The surface covered by this antibody Fv consisted mostly of loops, bordered by parts of helices and strands, and carried several acidic side chains. It belonged to a glutathione-specific gamma-glutamylcyclotransferase from Agaricomycetes, and the sequence used may represent only one domain.

Target sequence: MGYTVFGYGSLIFKPPPHVISQTPGFLKGYVRRFAQESHDHRGTEEHPGRVVTLIHKKEWDSFSSKDAFPDEDVVWGIAYTIDPAYESEVRDYLDYREKDGYTLETIDIYGIVDGKEEVIIPNASPFSLHMCYVGRNDNPSFVGSEPLDDLAHRIYTSVGPSGPNKEYLYRLADAVRELSPSSHDSHLFVLEVSNFVSDLWTTS

Starting Fv: VH: QVQLVQSGAEVKKPGASVKVSCKAFGYKFTRYTIHWVRQAPGQGLEWVGWINPKNDLKRYAQKFQGRVTMTRDTSISTAYMELSRLRSDDTAVYYCARADVKPGLAFDSWGQGTMVTVSS VL: DIQMTQSPSSVSASVGDRVTIACQASQYIDKNLNWYQQRPGKAPQLLIYKASKLHSGVPSRFSGSGSGTDFTLTINSLQPEDFATYYCQQYDDDPYTFGGGTKLEIK

All structures and all gains or losses in binding were computed, and none was checked by experiment. Antibody residues carry the prefix H: or L: for the heavy or light chain and are numbered sequentially along each. Residues without a prefix belong to the target. Each candidate was made from and compared with the reference, meaning the best design up to that point.

The first candidate carried L:Y28->K in CDR-L1, where the tyrosine had rested against T106. The edit was predicted to be harmful, and the starting design remained the reference. No reliable bound structure emerged, so the contacts could not explain the result, although losing the ring against T106 may have contributed.

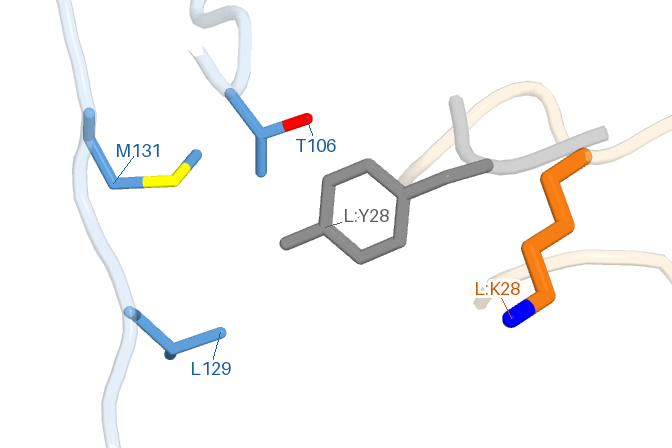
The L:Y28->K site is shown with the old side chain in gray, the new one in orange, and target residues T106, L129 and M131 in blue. Dashes in these pictures mark polar contacts in a single prediction; some don't hold up in repeat predictions, and the text doesn't count them.

In CDR-H2, H:K54->P replaced a lysine that formed a salt bridge with E37. The modelled interaction got much weaker, and the lysine was kept. This complex was also too uncertain to interpret. Proline cannot pair with a carboxylate and restricts the backbone, so either the lost charge or a distorted loop could have been responsible.

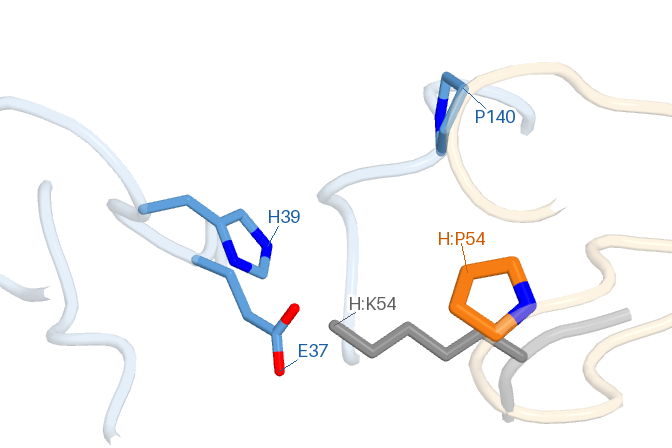
H:K54->P is shown with target residues E37, H39 and P140.

L:D94->Q changed a CDR-L3 aspartate that lay close to the like charge of E59. It was predicted to be very helpful, and this candidate became the reference. The glutamine formed a hydrogen bond with N137. A neutral amide probably served two purposes here, easing the repulsion from E59 and giving the target's asparagine a polar partner.

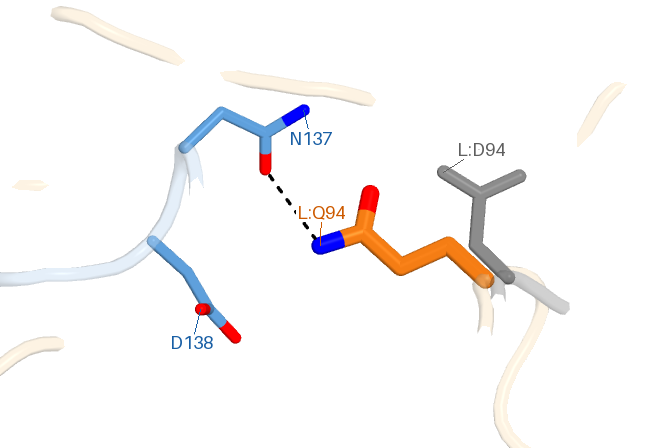
L:D94->Q appears beside target residues N137 and D138.

Next came L:N32->Y, at a CDR-L1 asparagine that only grazed T103. The modelled interaction got stronger, and the edit joined L:Q94 in the reference. The tyrosine lay against T103 and hydrogen-bonded to the L104 backbone, suggesting that its greater reach closed a gap to this strand. Elsewhere, H:D100 replaced H:V101 against P140, and L:Y96 lost a hydrogen bond to R136.

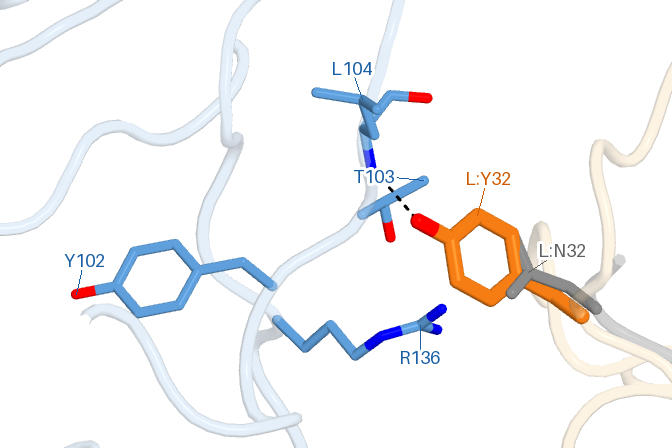
L:N32->Y is drawn with target residues Y102, T103, L104 and R136.

H:D108->P altered a CDR-H3 residue that had no persistent contact with the target. The edit was predicted to be harmful and was dropped. Proline made no lasting contact either, but H:T33 and H:D100 came away from P140, while H:V101 shifted from the target's D100 to P140. The effect was probably indirect, with a constrained backbone changing how CDR-H3 sat.

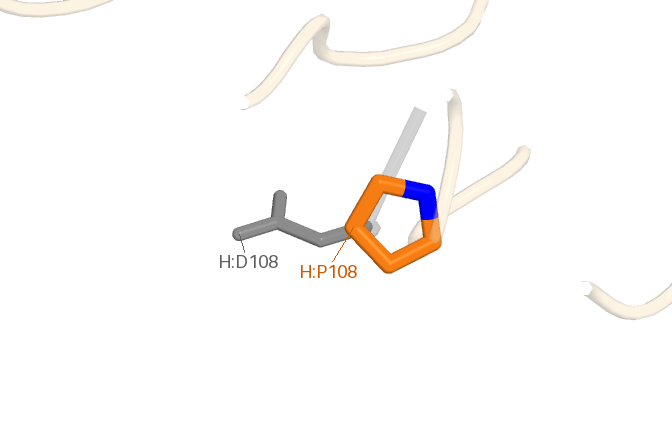
H:D108->P is shown with no target residue near enough to be drawn.

In CDR-L3, L:Y96->T replaced a tyrosine that both pressed against D138 and hydrogen-bonded to it. The modelled interaction became much weaker, leaving the reference unchanged. Threonine had no stable contact with the target, and H:T33 and H:H35 also lost their packing with D138, although L:Q94 gained some. Threonine's hydroxyl apparently sat on too short a side chain to stand in for tyrosine's.

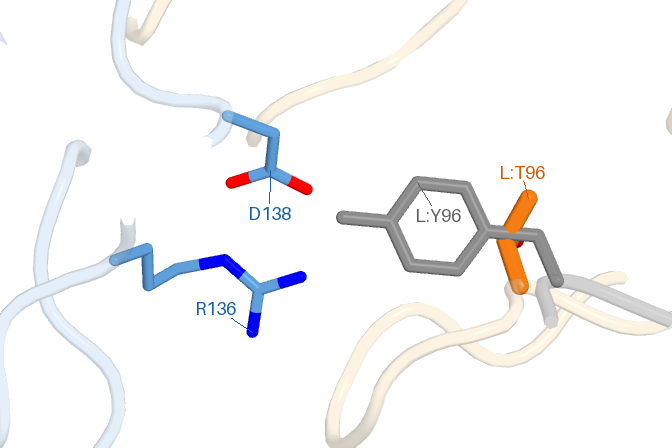
L:Y96->T is shown with target residues R136 and D138.

L:Q94->L exchanged the glutamine that hydrogen-bonded to N137 for a nonpolar residue of similar size. This was predicted to be very harmful, so glutamine stayed. Leucine only brushed N137, and H:T33 and H:H35 again came away from D138. Because leucine also lacks a charge, relief from E59 was probably only part of glutamine's advantage over aspartate, and the amide itself seemed to matter.

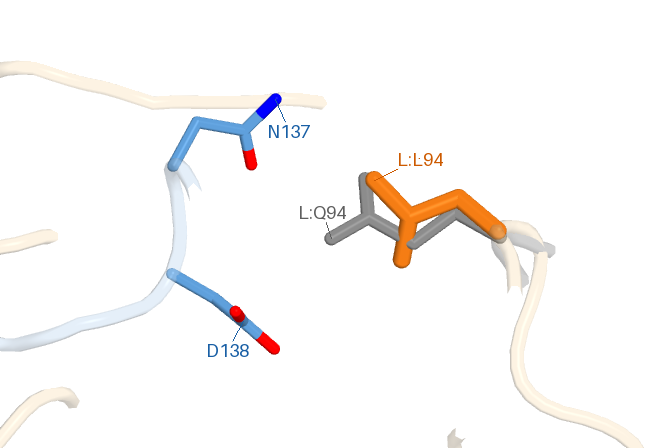
L:Q94->L appears with target residues N137 and D138.

H:L105->W enlarged a CDR-H3 leucine that lay against R136 and D138. The modelled interaction got weaker, and the edit was not carried forward. Tryptophan covered D138, N139 and P140 but left R136, while H:D100 lost contact with P140 and H:V101 with N139. The larger ring may have displaced its neighbours, at a cost that new polar contacts from the light chain did not repay.

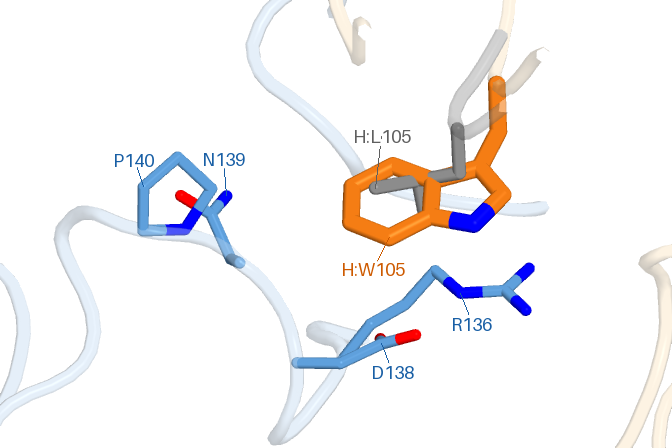
H:L105->W is drawn beside target residues R136, D138, N139 and P140.

In CDR-H1, H:T33->K replaced a threonine nestled against D138 and P140. The edit was predicted to do substantial harm and was set aside. Lysine hydrogen-bonded to the backbone of N137 and N139 and lay along D138 and N139. However, H:H35 lost D138, and the hydrogen bonds from H:N52 and H:N55 slid along the target backbone to F142 and V143, respectively. The long side chain probably pushed this loop out of register with CDR-H2.

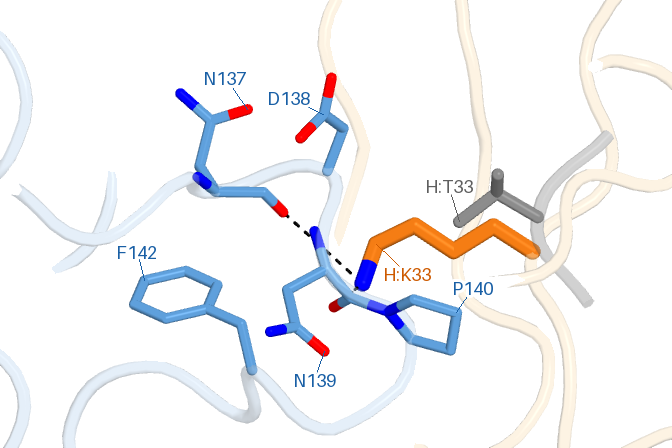
H:T33->K is shown with target residues N137, D138, N139, P140 and F142.

H:W50->R replaced the CDR-H2 tryptophan whose ring contacted F63, N137 and D138. The modelled interaction weakened sharply, and tryptophan was retained. Arginine made hydrogen bonds with N137, including its backbone, and still touched D138, but it no longer met F63. H:T33 and H:H35 also lost their packing with D138. The added polar bonds were apparently a poor substitute for a broad aromatic face.

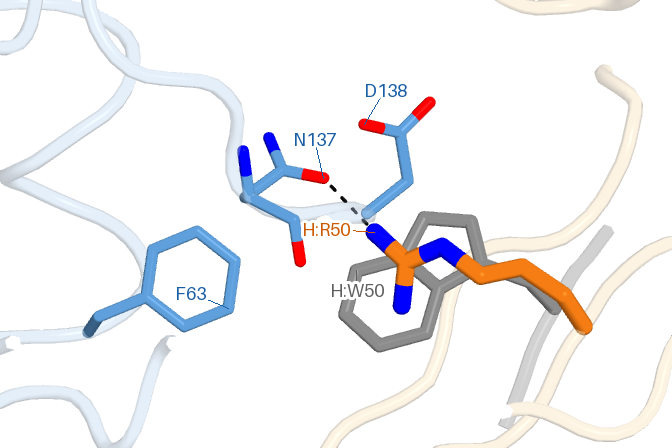
H:W50->R appears with target residues F63, N137 and D138.

L:D30->F removed a CDR-L1 aspartate that formed a salt bridge with R91. It was predicted to be harmful, and the reference stood. Phenylalanine settled against L104, and L:K50 switched its salt bridge from D100 to D95. The new hydrophobic contact may not have made up for the lost charge pair, although accompanying shifts in CDR-H3 left the cause uncertain.

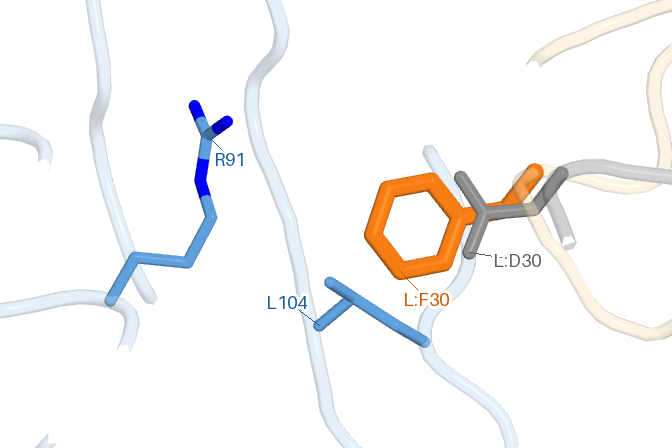
L:D30->F is drawn with target residues R91 and L104.

H:G104->Y added a large side chain at a CDR-H3 glycine that had only glancing contact with the target's D100. The modelled interaction got far weaker, so glycine was kept. Tyrosine contacted D100, G101 and R136 and hydrogen-bonded to D138, while H:T33 and H:H35 lost their packing with D138 and H:K54 with E37. The ring probably made room for itself by disturbing the existing fit.

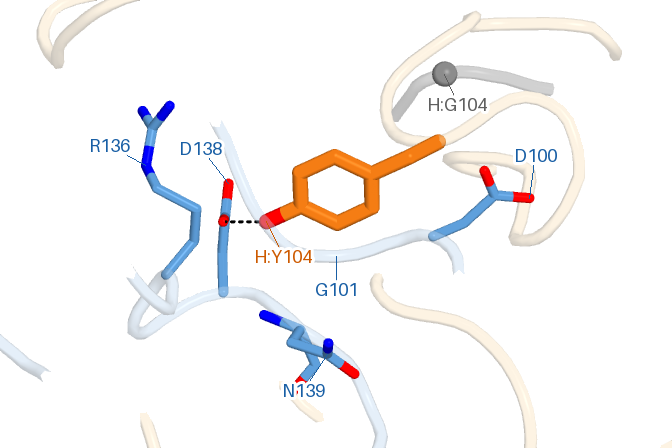
H:G104->Y is shown among target residues D100, G101, R136, D138 and N139.

H:T33->F put an aromatic ring in place of the threonine that touched D138 and P140. The edit was predicted to be very harmful and was discarded. No dependable bound structure was available to show new contacts. Taken with the lysine result, this suggested a site with little room for a large side chain, whether charged or nonpolar.

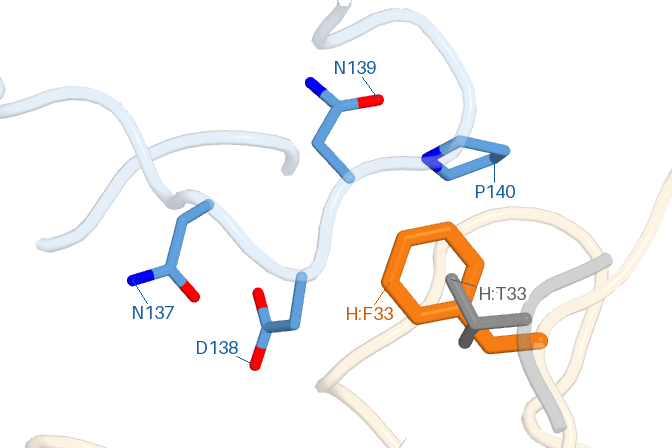
H:T33->F appears beside target residues N137, D138, N139 and P140.

L:Y96->W substituted a larger aromatic for the tyrosine that packed against and hydrogen-bonded to D138. The modelled interaction was much weaker, and tyrosine stayed. Tryptophan touched R136 and D138 without forming the hydrogen bond, and H:T33 and H:H35 lost contact with D138. Since threonine had also fared badly, the position seemed to need a hydroxyl held at the reach that tyrosine's ring provides.

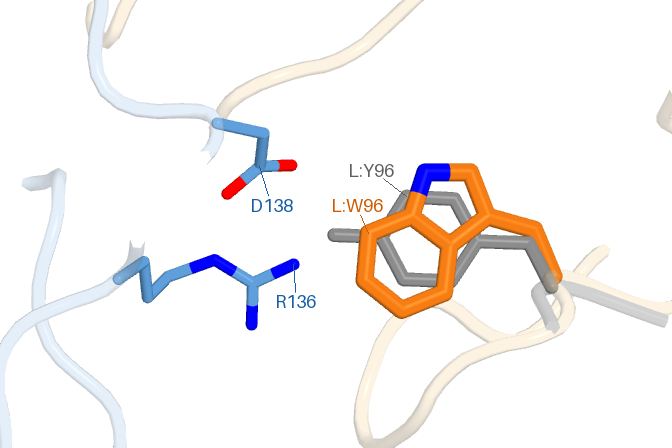
L:Y96->W is drawn with target residues R136 and D138.

L:Y91->N shortened a CDR-L3 residue that leaned on R136 and hydrogen-bonded to it through its own backbone. The edit was predicted to be helpful, and the candidate became the reference. Asparagine gave up the packing but kept the backbone bond. L:Y96 regained its hydrogen bond to R136, H:T33 bonded to the D138 backbone, and H:L105 reached N139, although H:K54 and H:V101 lost some packing. The smaller side chain may have let the target loop settle better between the two chains.

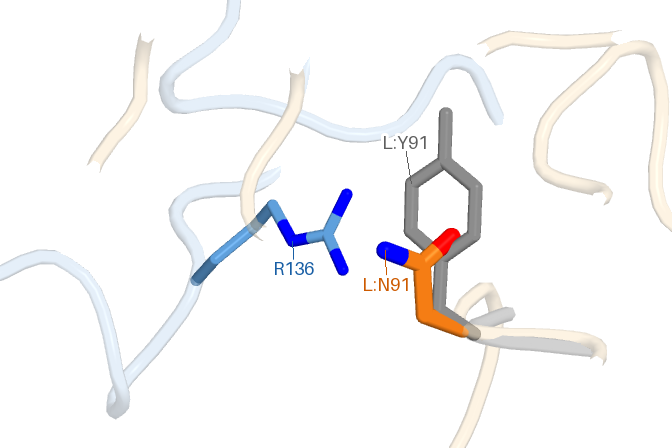
L:Y91->N is shown with target residue R136.

The best design overall was L:N32->Y/L:Y91->N/L:D94->Q. Its interface was predicted with confidence, and its modelled interaction was much stronger than that of the starting Fv.

Final Fv: VH: QVQLVQSGAEVKKPGASVKVSCKAFGYKFTRYTIHWVRQAPGQGLEWVGWINPKNDLKRYAQKFQGRVTMTRDTSISTAYMELSRLRSDDTAVYYCARADVKPGLAFDSWGQGTMVTVSS VL: DIQMTQSPSSVSASVGDRVTIACQASQYIDKYLNWYQQRPGKAPQLLIYKASKLHSGVPSRFSGSGSGTDFTLTINSLQPEDFATYYCQQNDDQPYTFGGGTKLEIK

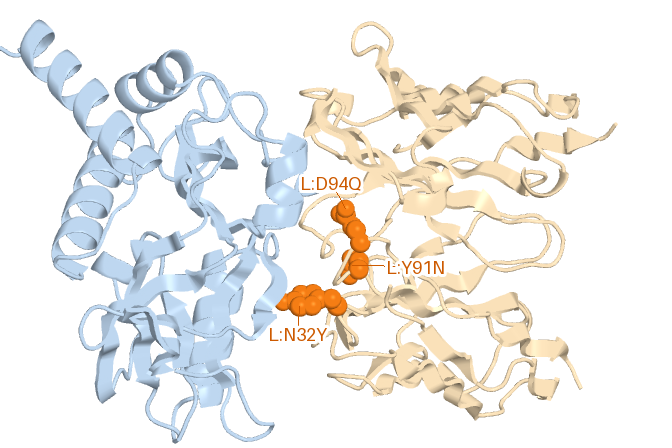
The whole final complex is shown with the target in pale blue, the binder in pale orange, and the side chains that differ from the start as orange spheres.

The predictions favored a binder fitted closely around the target loop from R136 to V143, with D138 as the focus. That fit drew on a small threonine at H:33, histidine at H:35, a broad aromatic at H:50, leucine at H:105 and a hydrogen-bonding tyrosine at L:96. A neutral amide suited L:94, facing N137, and asparagine served better than tyrosine at L:91, where the backbone bonded to R136. H:N52, H:N55 and H:L57 held the rest of the loop but were never varied. Around this core, the predictions favored tyrosines at L:28 and L:32, lysine at H:54 opposite E37, and aspartate over phenylalanine at L:30, although L:28 and L:30 showed no steady contact in the final model.

They disfavored extra bulk at H:33, H:104 and H:105, proline at H:54 or H:108, and an acidic or nonpolar side chain at L:94. New contacts alone were a poor guide, since every candidate that lost the packing between H:H35 and D138 was predicted to bind much more weakly, whatever it gained elsewhere.